# Single-residue changes in a minibinder against a gammaproteobacterial heat shock protein

The target, a heat shock protein from Gammaproteobacteria: MKEKPAVEVRLDKWLWAARFYKTRALAREMIEGGKVHYNGQRSKPSKIVELNATLTLRQGNDERTVIVKAITEQRRPPARQPCCMKRLRKV

The starting design, a 68-residue minibinder: QSYRERFRQPGNYTPDDFEDGVMIARRKGKTTPRAIWLANRDEVRDMGAKISEAEFARYVEAYLRENQ

Modelled complex:
């Protein structure tokens, strides 16, 4: 048996909710295009995000590695939101 | 432009979400409003929008007219 019945959030929705991409469609596009790796592997937009997973995100010429520290709920469009992740510096 | 000012949906679905969804679908060869709707329908609903297929199609037509 696994864990607690936590809220399950797809990777595309999580990336949008955490504000890495401005729209969910863009997040899906980046995942399908190989710009997002989940624990070092290419993934699908439908992957359910797990706590402490490591995401590698390519945005233009930048690459960022982040660790999931909270499962982000669906949100209204806010002006700014500090985060539900811990950013690891990379290049 | 004018359609963005009239775009009001509950939930987290904004004109930016709509436009990216349309542009991405078109890039994948979905060119009719119905094809674009089908490519976006699940996300639109999951994001909390209360938009019908017919309303979506009208927004698609307005977007294409204003961005041609």
């Amino acid at each position: 048996m696994k864990e607690k019945p936590a809220v399950e959030v797809r990777l595309d929705k999580w990336l949008w909710a955490a504000r890495f991409y401005k729209t969910r469609a863009l997040a899906r596009e980046m995942i399908e295009g190989g710009k997002v790796h989940y624990n070092g592997q290419r993934s699908k937009p439908s992957k359910i995000v797990e706590l402490n997973a490591t995401l590698t995100l390519r945005q233009g010429n930048d690459e960022r590695t982040v660790i999931v520290k909270a499962i982000t709920e669906q949100r209204r469009p806010p002006a700014r939101q500090p985060c539900c992740m811990k950013r690891l510096r990379k290049v | 432009q004018s359609y963005r000012e009239r775009f009001r949906q509950p939930g987290n679905y904004t004109p930016d979400d709509f436009e990216d969804g349309v542009m991405i679908a078109r890039r994948k060869g979905k060119t009719t409003p119905r094809a674009i709707w089908l490519a976006n329908r699940d996300e639109v609903r999951d994001m909390g929008a209360k938009i019908s297929e017919a309303e979506f199609a009208r927004y698609v037509e307005a977007y294409l007219r204003e961005n041609q």

The site centres on a helical stretch of the target carrying R24, A25, L26, R28, E29 and E32. It also takes in the loop residues K22 and T23 just before that stretch, and K13 and W16 on the preceding helix. The binder meets this highly charged surface with a loop and with its helices 2 and 3.

All structures here are computed, and every effect comes from comparing scores of predicted interfaces, not from measurement. Each mutant is compared with the parent, the best design up to that point. Below, target residues are labelled as such, and all others belong to the binder.

## 1. D20->E

In helix 2 of the starting design, D20 rests against target T23 and forms a hydrogen bond with it. With glutamate in its place, predicted affinity falls sharply. The mutant cannot be placed reliably on the target, so it has no contacts to interpret. The charge is unchanged, which suggests that one extra methylene carries the carboxylate away from a useful position.

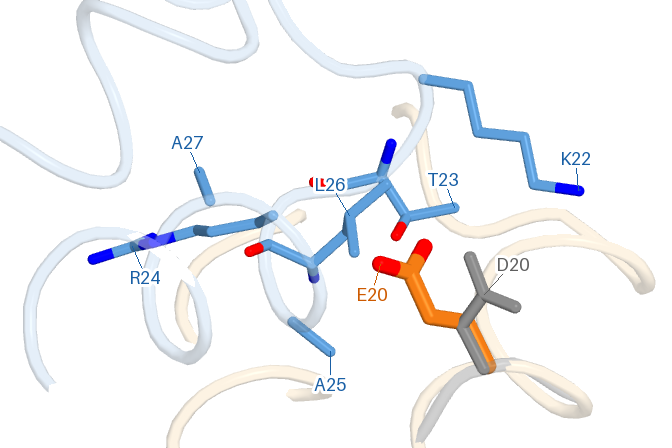
D20->E overlaid on the parent's pose, with the old side chain in gray, the new one in orange and target residues, including T23, A25 and L26, in blue. These views use one predicted model apiece and draw its polar contacts as dashes; some don't hold up in repeat predictions, and the text doesn't count them.

## 2. M47->D

M47 in helix 3 lies against target W16 and R24. The aspartate mutant is predicted to bind far more weakly, and its binding mode is uncertain. Methionine offers a flexible, nonpolar surface to an indole ring and to the aliphatic part of an arginine. A short carboxylate probably cannot replace that packing and is costly to strip of water.

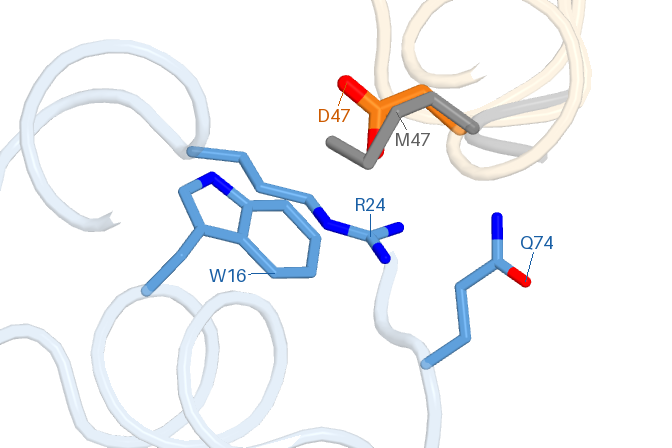
M47->D overlaid on the parent's pose, beside target W16, R24 and Q74.

## 3. I24->R

Arginine replaces I24, a helix 2 residue in contact with target A25 and E29. The modelled interface deteriorates severely, leaving no dependable arrangement of the two chains. Although arginine could in principle pair with target E29, the likely need here is for nonpolar contact over the small target A25.

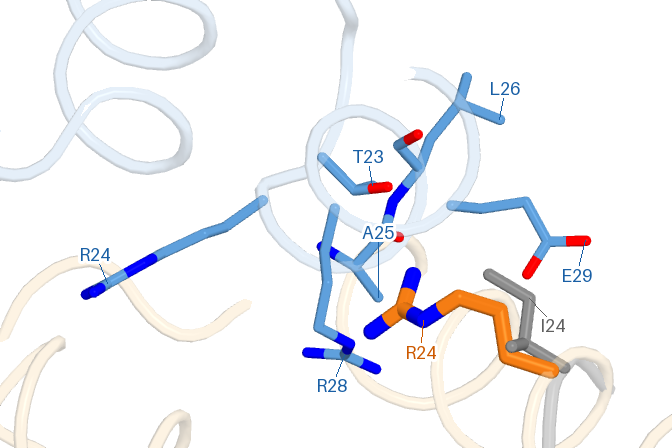
I24->R superimposed on the parent's pose, near target A25, L26, R28 and E29.

## 4. D17->N

D17 in helix 2 touches target T23, and the change swaps its carboxylate for a neutral amide of similar size. Predicted binding is much stronger, and this mutant becomes the parent. N17 keeps the contact with target T23 and adds a hydrogen bond to the backbone of target R24. That bond plausibly explains the gain: an amide can both donate and accept hydrogen bonds, and it is easier to bury than a charge.

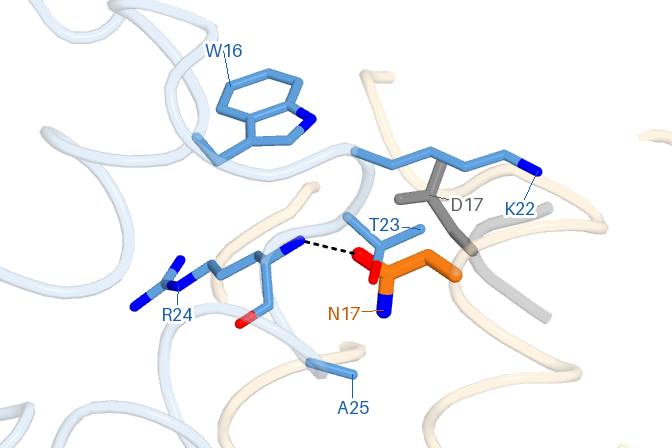
D17->N with target W16, K22, T23, R24 and A25.

## 5. N40->E

In the new parent, N40 of helix 3 forms a hydrogen bond with target R28. Glutamate at this position is far inferior by the score, and no trustworthy complex emerges. A salt bridge to the arginine might seem attractive, but E43 already supplies one in the starting design. A second, nearby acid may repel E43, or the longer side chain may simply not fit.

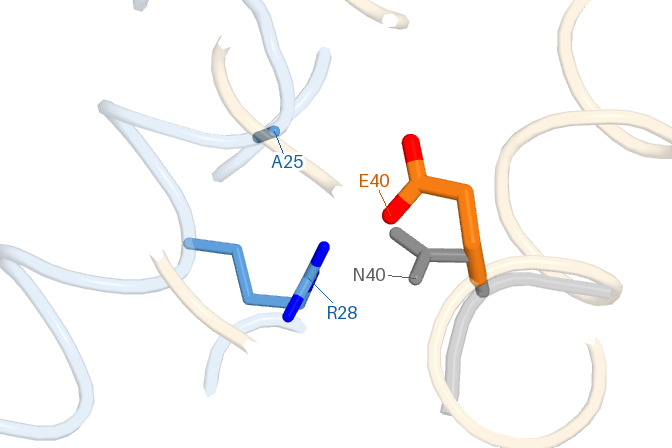
N40->E overlaid on the parent's pose, beside target A25 and R28.

## 6. D20->H

Histidine takes the place of D20, the hydrogen-bonding partner of target T23. Predicted affinity falls steeply, and the binder has no well-defined position on the target. Histidine can form hydrogen bonds, but its bulkier, mostly neutral ring presumably reproduces neither the geometry nor the charge of aspartate.

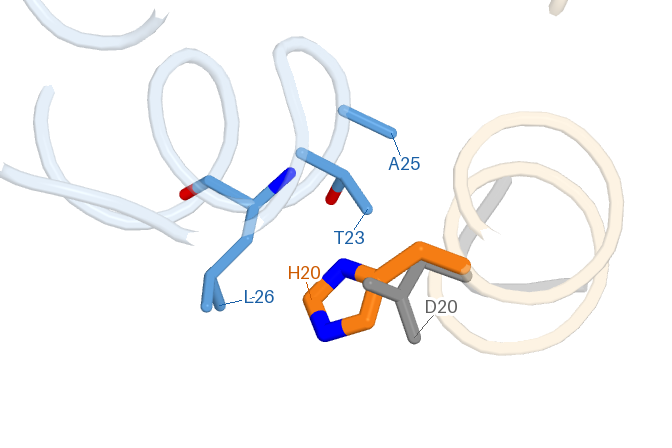
D20->H superimposed on the parent's pose, near target T23, A25 and L26.

## 7. N12->D

The loop residue N12, which leans on target W16, becomes aspartate. The modelled interface improves, and the change is carried forward together with N17. D12 still lies against target W16, while an unfavorable approach between binder E43 and the target's own D12 disappears. Relief of that repulsion may contribute, and an added negative charge may also suit a region that holds target K13 and R24, although no new salt bridge appears.

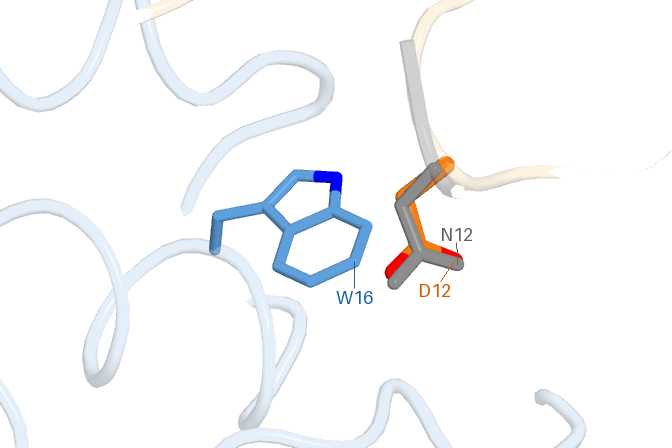
N12->D beside target W16.

## 8. N17->S

N17 contacts target T23 and bonds to the backbone of target R24. With serine there, predicted binding is about the same, and the parent keeps N17. S17 only grazes target T23 and lacks the backbone bond. Elsewhere, D20 gains a salt bridge with target K22, and K28 no longer sits near the like-charged target R28. These shifts may offset the loss. The result also suggests that removing the charge of D17 matters, apart from any bond that asparagine adds.

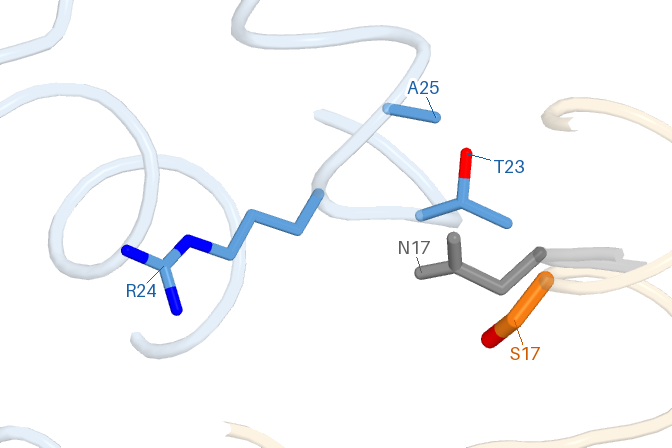
N17->S with target T23, R24 and A25.

## 9. D12->I

This change puts isoleucine in place of D12, the loop residue next to target W16. The mutant is predicted to bind much more weakly and adopts no reliable docked position. A nonpolar neighbour often suits tryptophan, but a β-branched residue may distort a loop that accommodates asparagine and aspartate, both common in turns.

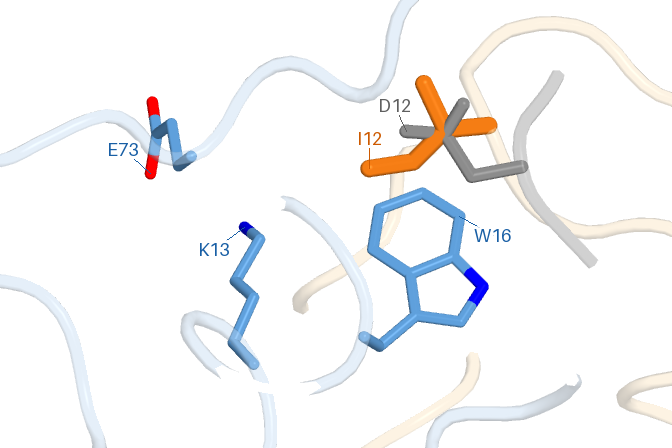
D12->I with target K13, W16 and E73.

## 10. I24->M

The branched I24, resting on target A25 and E29, is exchanged for the longer, unbranched methionine. Predicted binding is much weaker. M24 keeps both contacts and also reaches target L26, while E43 loses its packing against target A25 and K28 moves away from target R28. Touching more residues is evidently not enough. The flexible chain may seat the helices less well around target A25.

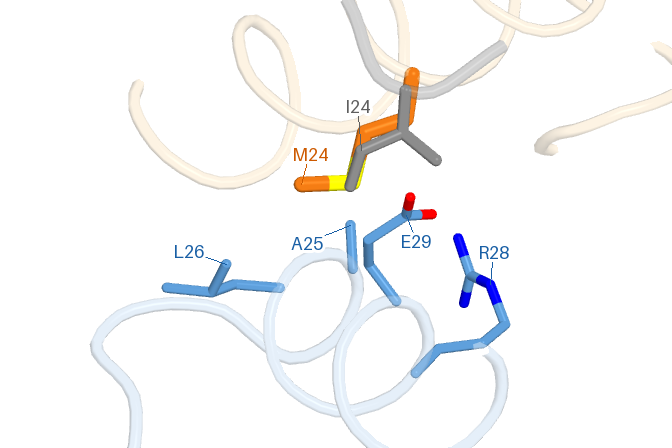
I24->M among target A25, L26, R28 and E29.

## 11. D20->S

Serine, small and polar, replaces D20 at its hydrogen bond with target T23. The mutant is far inferior by the score, and its placement on the target is unresolved. A hydroxyl could bond to threonine, but it probably lacks the reach or the charge needed here. Since a smaller residue also fares poorly, crowding alone is unlikely to explain the sensitivity of this position.

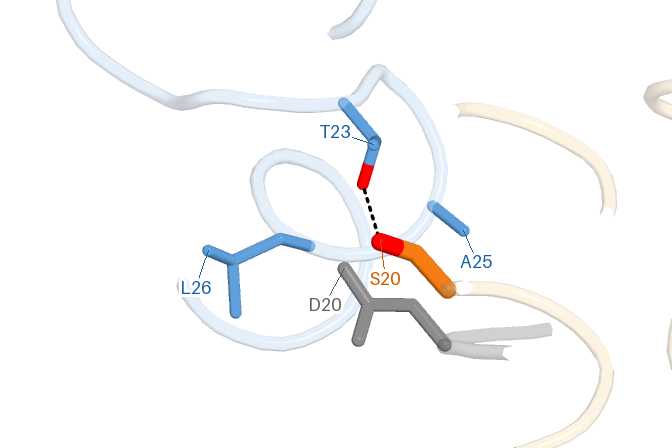
D20->S near target T23, A25 and L26.

## 12. D12->F

Phenylalanine is introduced where D12 meets target W16. Predicted affinity falls by a wide margin. F12 does lie against the tryptophan, so the contacts do not explain the loss. Taken with the isoleucine mutant, the result suggests that this loop position prefers a small polar side chain to added hydrophobic surface.

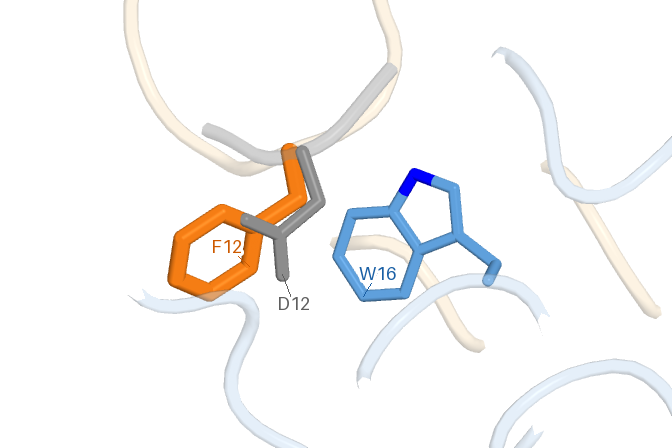
D12->F beside target W16.

## 13. M23->R

M23 in helix 2 makes no consistent contact with the target. The arginine mutant is predicted to bind more tightly and becomes the parent, retaining D12 and N17. R23 forms a salt bridge with target E29. The long cationic side chain probably helps because it reaches this acid from a previously unused position, leaving the packing of I24 intact.

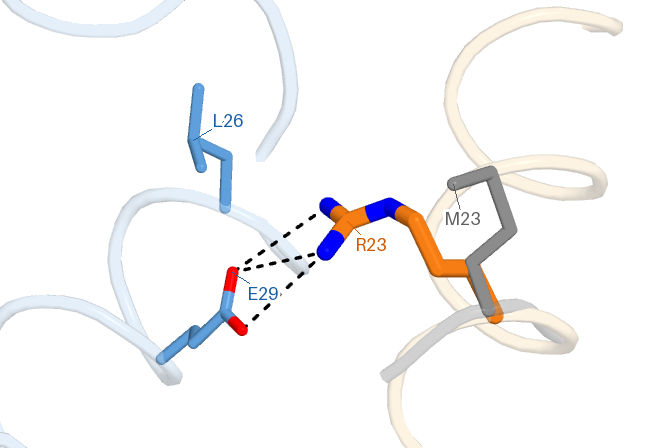
M23->R with target L26 and E29.

## 14. D20->Y

D20, still hydrogen-bonded to target T23 in this parent, is changed to tyrosine. The modelled interface deteriorates greatly, and no credible binding mode remains. A large aromatic ring would hold its hydroxyl well beyond the position of the carboxylate. All the replacements at this site are consistent with a need for both the length and the charge of aspartate.

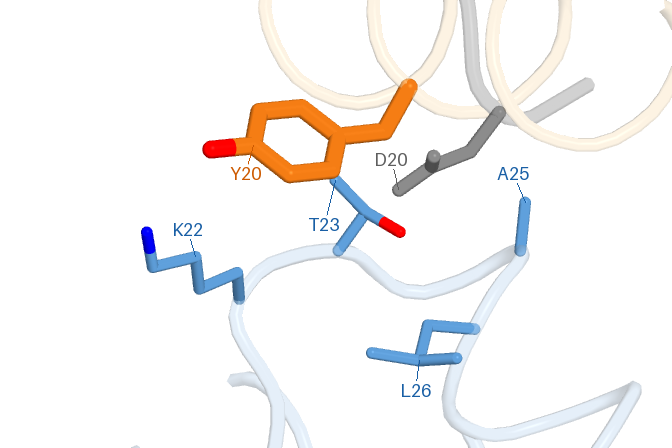
D20->Y near target K22, T23, A25 and L26.

## 15. E43->D

E43 in helix 3 lies across target R24 and A25, bonds to the backbone of target A25 and forms a salt bridge with target R28. On shortening it to aspartate, predicted binding is far weaker. D43 pairs with both target R24 and R28 and still touches the former, but loses the packing and the backbone bond at target A25. In helix 2, D16 loses its contact and salt bridge with target K22, while R23 leaves target E29 and comes near the like-charged target K22. The shorter acid appears to shift the binder, at a cost that one added salt bridge does not repay.

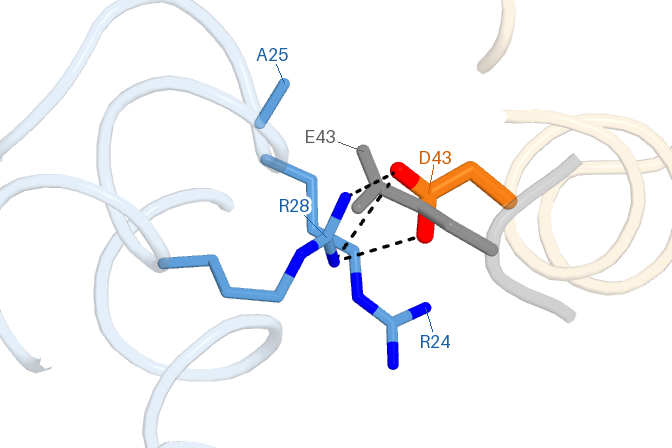
E43->D with target R24, A25 and R28.

## 16. I24->V

Valine trims one carbon from I24, which sits against target A25 and E29. Predicted affinity falls markedly. V24 touches the same two residues, but N17 loses its bond to the backbone of target R24, R23 its salt bridge with target E29, and E43 its packing on target A25. Position 24 may therefore act as a spacer whose shape keeps neighbouring interactions aligned.

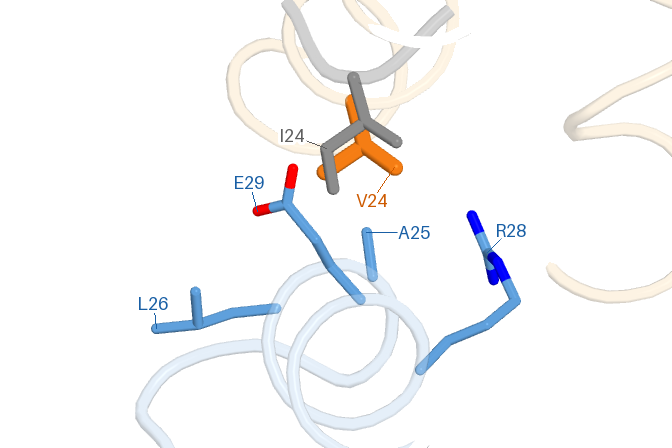
I24->V among target A25, L26, R28 and E29.

## 17. I24->F

An aromatic ring replaces the I24 side chain at its contact with target A25 and E29. The mutant is roughly level with the parent by the score, and I24 stays. F24 keeps both contacts and extends to target L26. R23 loses its salt bridge with target E29, but K28 gains one and moves away from target R28, and D46 adds packing against target R24. These exchanges may balance out. Unlike methionine and valine, phenylalanine preserves the packing of E43 on target A25, which could be why it is tolerated.

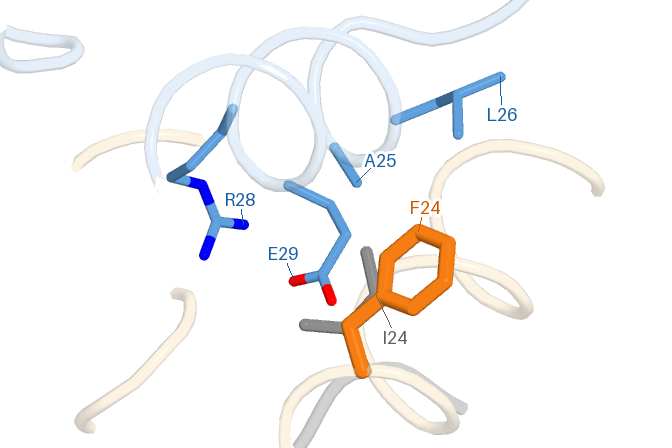
I24->F among target A25, L26, R28 and E29.

## The resulting design

The best design overall carries N12->D/D17->N/M23->R. Its predicted binding is much stronger than that of the starting design, and its interface is modelled with confidence.

Final sequence: QSYRERFRQPGDYTPDNFEDGVRIARRKGKTTPRAIWLANRDEVRDMGAKISEAEFARYVEAYLRENQ

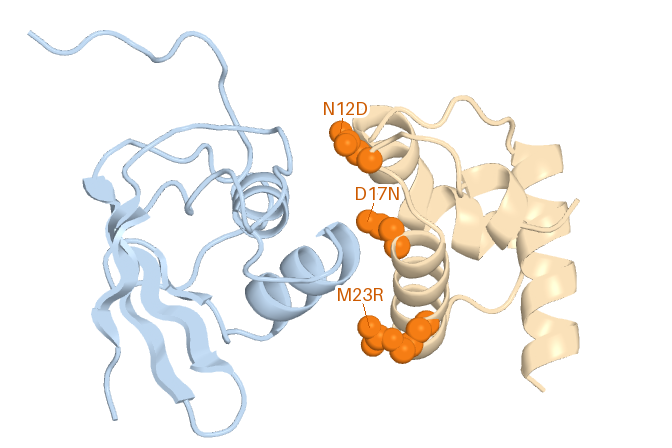
The whole final complex, with the target in pale blue, the binder in pale orange and the side chains that differ from the start as orange spheres.

## What the target wants from a binder

The predictions favor a precise fit around target T23, R24 and A25, where a loop turns into a helix. Aspartate at position 20 bonds to target T23 and far outperforms glutamate, histidine, serine and tyrosine. Position 17 does best with a small, neutral polar residue, either asparagine or serine. Position 43 calls for the length of glutamate, which reaches both the backbone of target A25 and the charge of target R28.

The favored nonpolar contacts depend on shape. Isoleucine or phenylalanine serves at position 24, over target A25 and E29, whereas valine, methionine and arginine do not. Methionine at position 47 covers target W16 and R24 and is strongly preferred to aspartate. Loop position 12 also touches target W16, yet there the predictions favor aspartate, then asparagine, over isoleucine or phenylalanine.

Around this centre, the best model pairs opposite charges: R23 with target E29, K28 with target E32, D16 with target K22, and D46 with target K13 and R24. Of these, only R23 is tested by a change of its own. The predictions favor adding such a pair from an idle position. They disfavor trading an existing contact at position 24, 40 or 47 for a hoped-for salt bridge, and they disfavor altering the length of the acids at positions 20 and 43.